# Design review of a minibinder against a nuclear transport factor 2 family protein

The target was a nuclear transport factor 2 family protein from Actinomycetes.

Target sequence: MPAAGVRRVADQYVTLMRAGRLDALDALMAPDVVRVAPLETGGDPVERRGTAQIVANADRLLADVEINAVDVDPPLLDDDRFAVRFRFDQTHTPTGARSSTTKLSLYTVTDGLISREEVFYYDAPQAVST

Starting binder sequence: MKEEEKIKERLEYLIKKGPGLKEYIDGSEELFEEAMELEDPKEKLLLAIIIARAFQEYVERYRRR

Structure prediction before any mutation:
Amino acid sequence: MPAAGVRRVADQYVTLMRAGRLDALDALMAPDVVRVAPLETGGDPVERRGTAQIVANADRLLADVEINAVDVDPPLLDDDRFAVRFRFDQTHTPTGARSSTTKLSLYTVTDGLISREEVFYYDAPQAVST
Amino acid sequence: MKEEEKIKERLEYLIKKGPGLKEYIDGSEELFEEAMELEDPKEKLLLAIIIARAFQEYVERYRRR
């Protein structure tokens, strides 16, 4: 059974993601949030701590990418966690190459804020320079 | 046998067969969609994590360090 705060956070998160409001996600994040994700170029998972590091990495990765569409599944909730599957349709702007990325993100909620995100890919993502 | 356990067994079988990456991706996505049809939200979340984690491990093994 999910805690009531977890559903609120999950619903708000999905709403913002569906609206493309990546800039508004900080309000749902704990100051010391941890994001664990595989390198987009392959290799071991990389931890990033704090919204500043997470946003800076996202800005760098998206500098060369146009997001054409995002499909966000309804959240799967249990206890203090929720998971969301995403499908991104994107264009690498320097080359015009269009691709699709499917991932699952698992979130932990602490005191009404997202404290941890763990990212899993569903497809064989292409290497991305970092 | 519970539906969750059936899906886990099919995932294990898919991995054991060792298919090419395209075939694995297709099979893994099919199992994920079947998992999302379950009624129990705890089972859905657990399977989502298991399938996603297995996918990452399969791709990493396939690419070899």

Binding was never measured; all structures and outcomes here are computed predictions.

## Lysine in place of Glu33

The variant with lysine in place of Glu33, on the binder's second helix, was predicted to bind more strongly than the starting design. Glu33 had formed a salt bridge with target Arg85. The lysine found no lasting partner, but binder Glu29 now paired with that arginine, while binder Phe32 and Phe55 lost contact with target Tyr122 and Tyr121, respectively. The benefit may have been indirect, with Glu29 the better placed partner for Arg85. This variant became the baseline for further mutations.

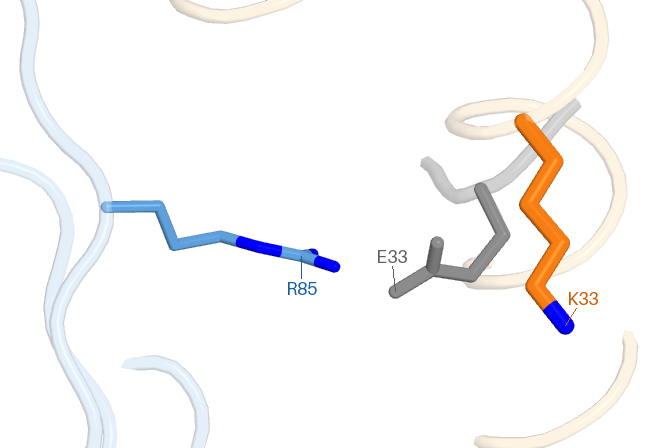
Lysine in place of binder Glu33 near target Arg85, with the old side chain gray, the new one orange and the target blue. The close-ups each come from a single predicted structure, whose polar contacts are dashed; the text follows the consensus of the predictions, so the two can differ.

## Leucine in place of Phe55

Leucine in place of Phe55, on the binder's third helix, gave a stronger predicted binder than the baseline. Phenylalanine had rested against the target's loop residues Tyr122 and Asp123, whereas leucine touched only Tyr122. A smaller hydrophobic side chain perhaps fitted the tyrosine without pressing against the charged aspartate. Leu55 was carried forward with Lys33.

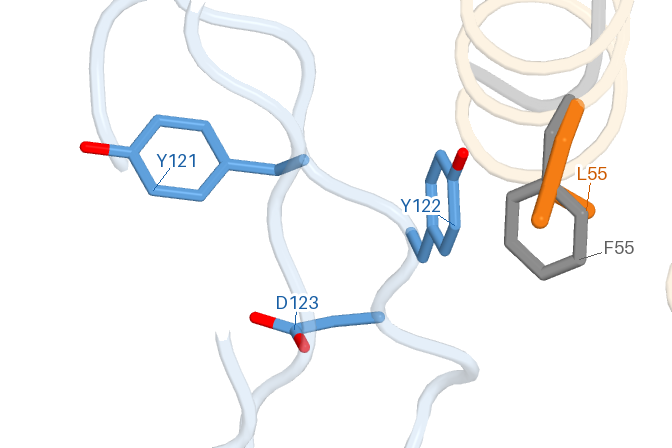
Leucine in place of binder Phe55, with target Tyr121, Tyr122 and Asp123.

## Glutamate in place of Lys33

With glutamate back in place of binder Lys33, computed binding was weaker than the baseline's. The salt bridge from this position to target Arg85 returned, yet the design suffered. An acid here may compete with binder Glu29 for the arginine, or repel it from one helical turn away. Lys33 stayed.

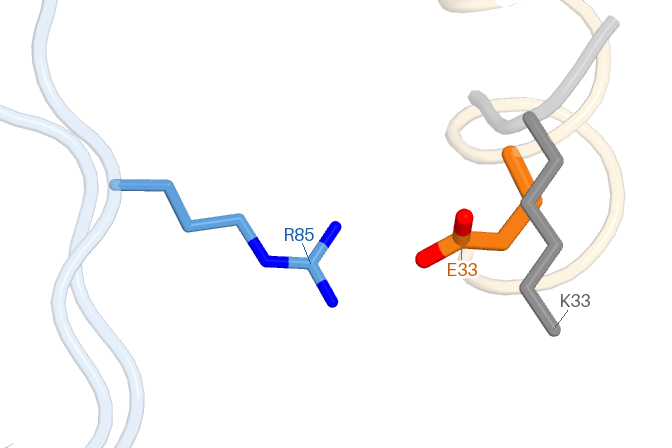
Glutamate in place of binder Lys33, with target Arg85.

## Lysine in place of Glu29

Lysine in place of Glu29, on the binder's second helix, made predicted binding far weaker. Glu29 had been paired with target Arg85, and the variant could not be placed on the target with any confidence. Its contacts were therefore unknown, but putting a positive charge where an acid had met the arginine was a plausible cause. Glu29 was kept.

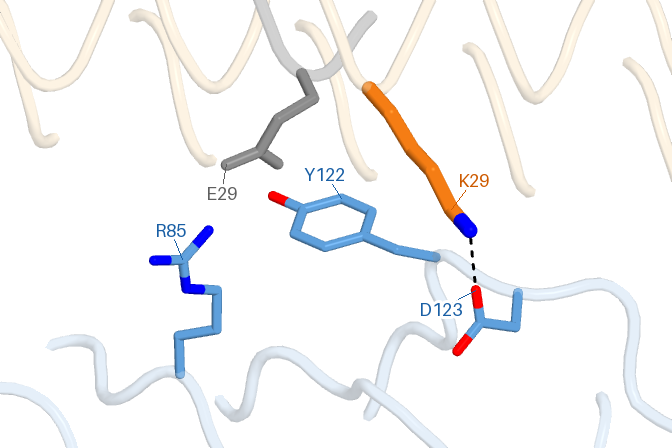
Lysine in place of binder Glu29, with target Arg85, Tyr122 and Asp123.

## Methionine in place of Phe32

With methionine in place of Phe32 on the binder's second helix, the modelled complex was much less stable than the baseline's. The phenylalanine had lain against target Arg85; methionine kept that contact and also reached target Tyr122. An aromatic face can interact favorably with arginine's flat, charged group, and a flexible chain probably could not substitute for it. Phe32 remained.

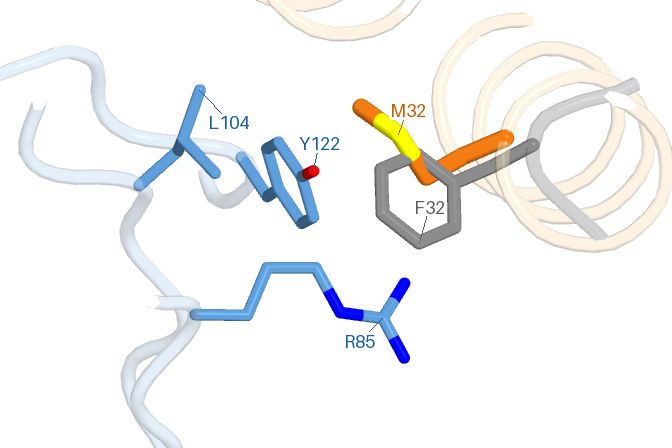
Methionine in place of binder Phe32, with target Arg85, Leu104 and Tyr122.

## Valine in place of Ile49

In predicted binding, valine in place of Ile49 on the binder's third helix was superior to the baseline. Isoleucine had touched target Leu106. Valine, though smaller, met both Leu106 and Phe120 on the target's strands, and binder Leu45 gained contact with target Leu76. Trimming one carbon may have let the helix settle more closely onto this hydrophobic surface. Val49 joined Lys33 and Leu55 in the baseline.

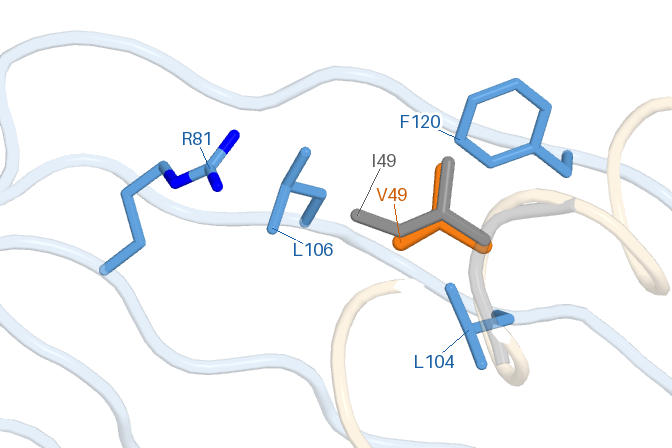
Valine in place of binder Ile49, with target Arg81, Leu104, Leu106 and Phe120.

## Tyrosine in place of Glu29

The variant with tyrosine in place of binder Glu29 was predicted to bind far less strongly than the baseline. It lacked the acid that had paired with target Arg85, and no reliable binding arrangement emerged. Because tyrosine is neutral, repulsion could not account for both this result and the lysine's; the missing negative charge was the likelier common cause. The mutation was dropped.

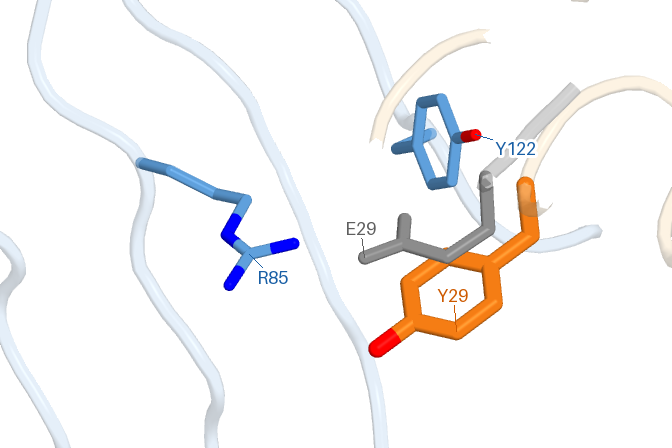
Tyrosine in place of binder Glu29, with target Arg85 and Tyr122.

## Phenylalanine in place of Val59

Phenylalanine in place of Val59, late in the binder's third helix, gave a weaker predicted binder than the baseline. Valine had sat against target Asp123 and Ala124, while the ring lay against Tyr122 and Asp123. Binder Gln56 gained contact with target Leu39, but binder Arg53 lost its salt bridge to target Glu118. The added bulk may have disturbed interactions further along the helix. Val59 was retained.

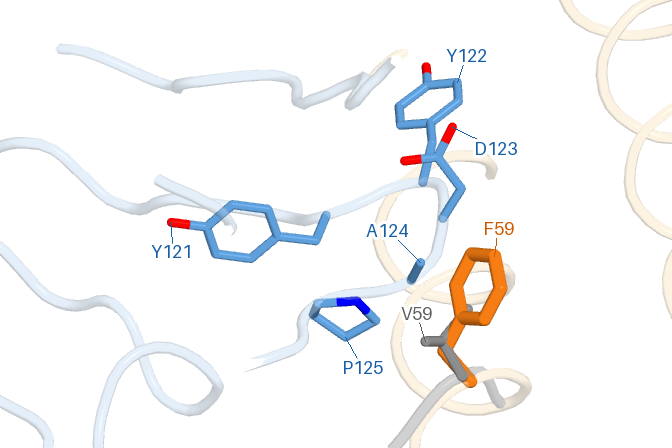
Phenylalanine in place of binder Val59, with target Tyr121, Tyr122, Asp123, Ala124 and Pro125.

## Phenylalanine in place of Leu55

With phenylalanine restored in place of binder Leu55, computed binding fell below the baseline's. The ring again touched target Asp123 as well as Tyr122, leucine's only partner. The preference for leucine thus held with binder Val49 present, suggesting that a compact fit mattered more here than wider contact. Leu55 stayed.

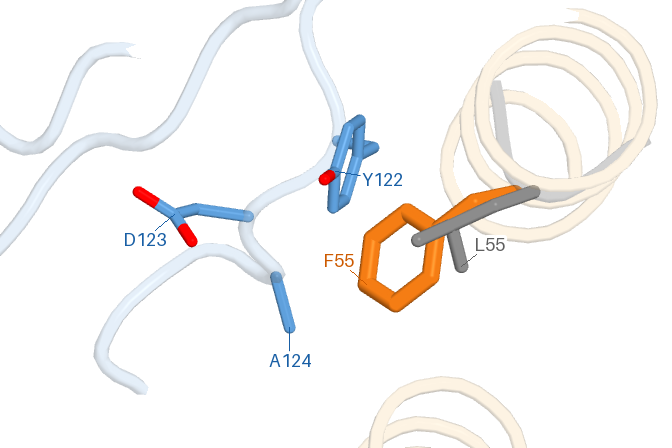
Phenylalanine in place of binder Leu55, with target Tyr122, Asp123 and Ala124.

## Tryptophan in place of Leu55

Tryptophan in place of binder Leu55 made predicted binding weaker. Like leucine, it leaned on target Tyr122, and it added a hydrogen bond to that residue's backbone. It did not engage target Asp123, so that contact could not explain why both aromatic residues fell short. Excess bulk beside the loop was an inference that fitted both. The baseline was unchanged.

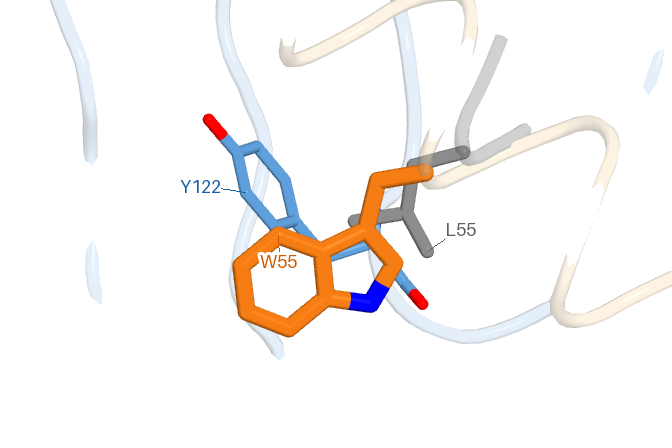
Tryptophan in place of binder Leu55, with target Tyr122.

## Phenylalanine in place of Leu21

With phenylalanine in place of Leu21 on the binder's second helix, the modelled complex was less stable than the baseline's. Leucine had only grazed target Ala124, and phenylalanine just brushed target Asp123. Binder Val59 and Glu60 gained contacts with target Tyr122 and Leu39, respectively. These changes did not explain the decline, and Leu21 was kept.

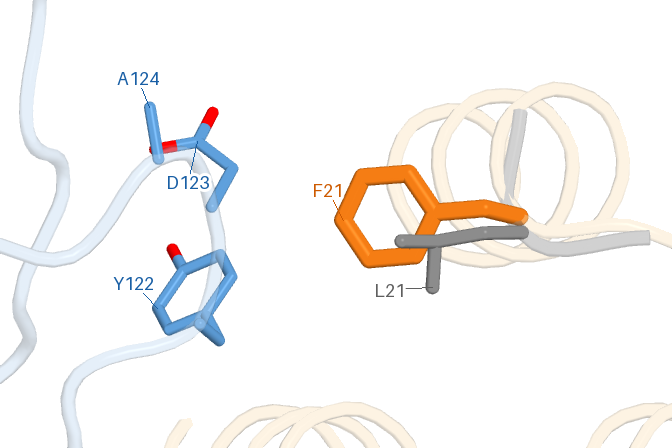
Phenylalanine in place of binder Leu21, with target Tyr122, Asp123 and Ala124.

## Threonine in place of Phe32

In expected affinity, threonine in place of binder Phe32 was far inferior to the baseline. Threonine gave up the ring's contact with target Arg85 and instead touched and hydrogen-bonded to target Tyr122. The binder shifted, bringing its Ile25 against target Tyr122 and Asp123 and its Met36 against Arg85.

On the binder's third helix, Val49 parted from target Phe120, Ala52 parted from target Tyr122, and Gln56 lost its hydrogen bond to the backbone of target Tyr121. The ring apparently helped position the binder as a whole. The mutation was discarded.

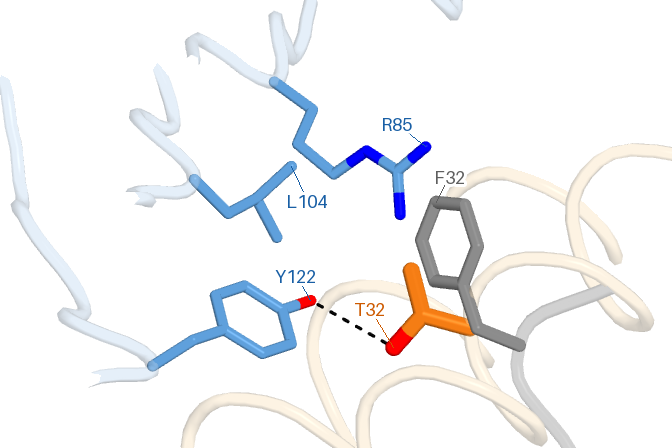
Threonine in place of binder Phe32, with target Arg85, Leu104 and Tyr122.

## Aspartate in place of Ala52

The variant with aspartate in place of Ala52, on the binder's third helix, was predicted to bind much less strongly than the baseline. Alanine had nestled among target Leu104, Phe120 and Tyr122. Aspartate kept only Leu104 of these and formed a salt bridge with target Arg85, while binder Arg63 paired with target Asp123. The new charge pairs probably could not repay the cost of forcing a larger, charged group into a hydrophobic site. Ala52 remained.

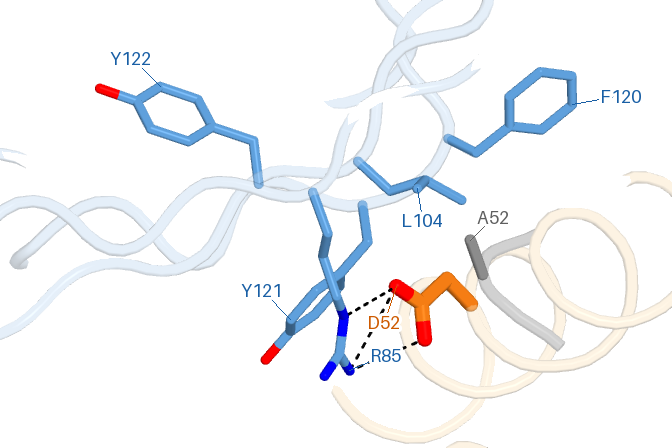
Aspartate in place of binder Ala52, with target Arg85, Leu104, Phe120, Tyr121 and Tyr122.

## Asparagine in place of Glu29

Asparagine in place of binder Glu29 gave a far weaker predicted binder than the baseline. The salt bridge to target Arg85 gave way to a glancing contact with target Tyr122. A shorter, neutral polar group was no substitute, which again pointed to a need for the negative charge. Glu29 stayed.

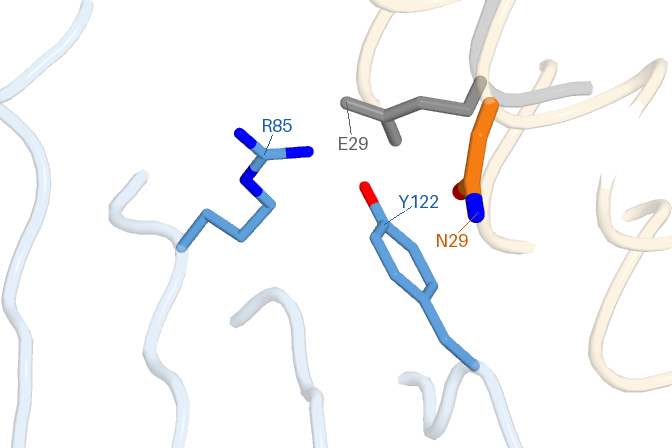
Asparagine in place of binder Glu29, with target Arg85 and Tyr122.

## Methionine in place of Lys44

With methionine in place of Lys44, early in the binder's third helix, computed binding was far weaker than the baseline's. Lysine had scarcely reached target Leu76, whereas methionine made fuller hydrophobic contact with it, so the contacts did not account for the loss. Lys44 was retained.

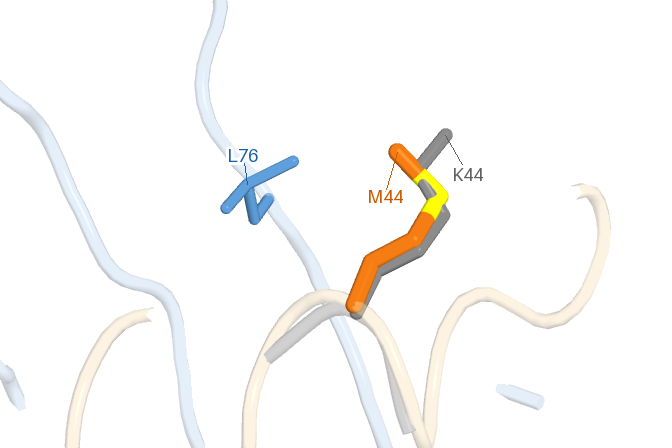
Methionine in place of binder Lys44, with target Leu76.

## Glutamate in place of Phe32

Glutamate in place of binder Phe32 made predicted binding much weaker. Where the ring had simply rested on target Arg85, glutamate lay against both Arg85 and target Tyr122, forming a salt bridge with the former and a hydrogen bond with the latter. Binder Glu29, however, lost its own bridge to Arg85. Competition between the acids may have contributed, although loss of the ring was what every replacement of Phe32 shared. The mutation was not kept.

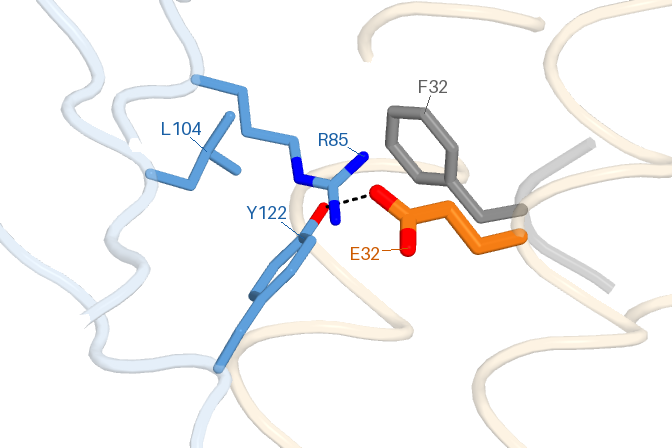
Glutamate in place of binder Phe32, with target Arg85, Leu104 and Tyr122.

## Phenylalanine in place of Gln56

With phenylalanine in place of Gln56 on the binder's third helix, the modelled complex was far less stable than the baseline's. Glutamine had touched target Pro38 and Phe120 and hydrogen-bonded to the backbone of target Tyr121. Phenylalanine kept only the Pro38 contact. Its ring could not supply that hydrogen bond, which likely helped anchor the helix to the target's strand. Gln56 remained.

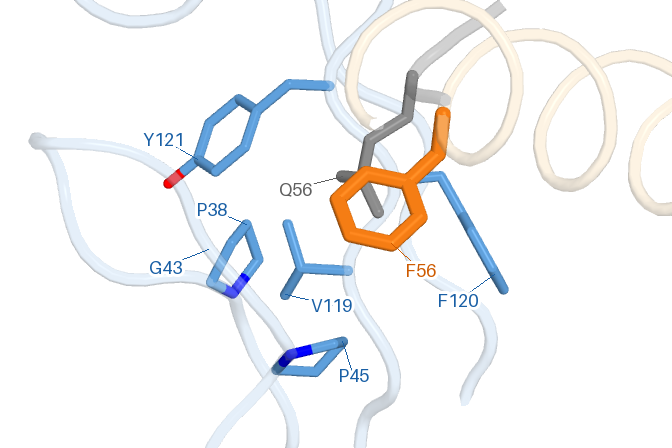
Phenylalanine in place of binder Gln56, with target Pro38, Gly43, Pro45, Val119, Phe120 and Tyr121.

## The final design: Lys33, Val49 and Leu55

The best design combined lysine in place of Glu33, valine in place of Ile49 and leucine in place of Phe55. It was predicted to bind far better than the starting design, and its interface was modelled with confidence.

Final binder sequence: MKEEEKIKERLEYLIKKGPGLKEYIDGSEELFKEAMELEDPKEKLLLAVIIARALQEYVERYRRR

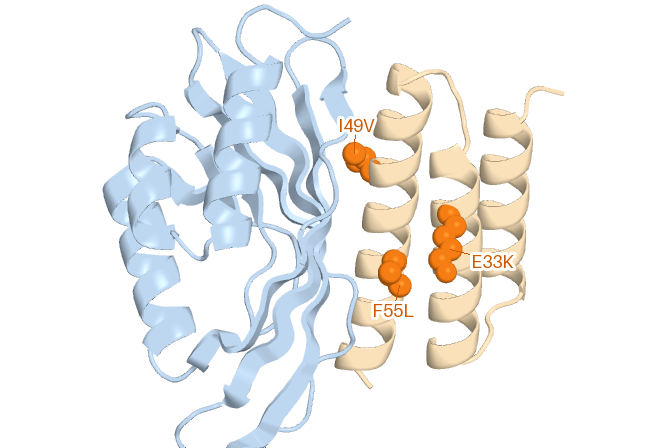
The whole final complex, with the target pale blue, the binder pale orange and the side chains that differ from the start as orange spheres.

## What this target wants from a binder

At target Arg85, the predictions favored glutamate at binder position 29 for a salt bridge and phenylalanine at 32 to lie against the arginine. Every replacement tried at either position was very costly. At binder position 33, a lysine with no steady contact was preferred to another acid.

Along the binder's third helix, they favored compact hydrophobic side chains: Val49 against target Leu106 and Phe120, Ala52 among target Leu104, Phe120 and Tyr122, Leu55 on target Tyr122, and Val59 beside target Asp123 and Ala124. They also favored binder Gln56, hydrogen-bonded to the backbone of target Tyr121, and binder Lys44, for unclear reasons.

The remaining interface positions were never mutated, so their preferences were untested. Binder Met36 and Leu45 covered target Leu76, with Leu45 also reaching target Arg81, Phe82, Ala83 and Leu106. Binder Lys42 touched target Asp78, binder Arg53 paired with target Glu118, and binder Glu60 hydrogen-bonded to the backbone of target Gly43.

The predictions argued against extra acids near target Arg85, whether at binder position 32, 33 or 52, and against aromatic rings at binder positions 21, 29, 55, 56 and 59. New contacts alone were a poor guide, since many variants gained them and still fared worse. The favored binder kept its glutamate and ring on the arginine, its glutamine on the target's backbone, and its hydrophobic side chains on the third helix modest in size.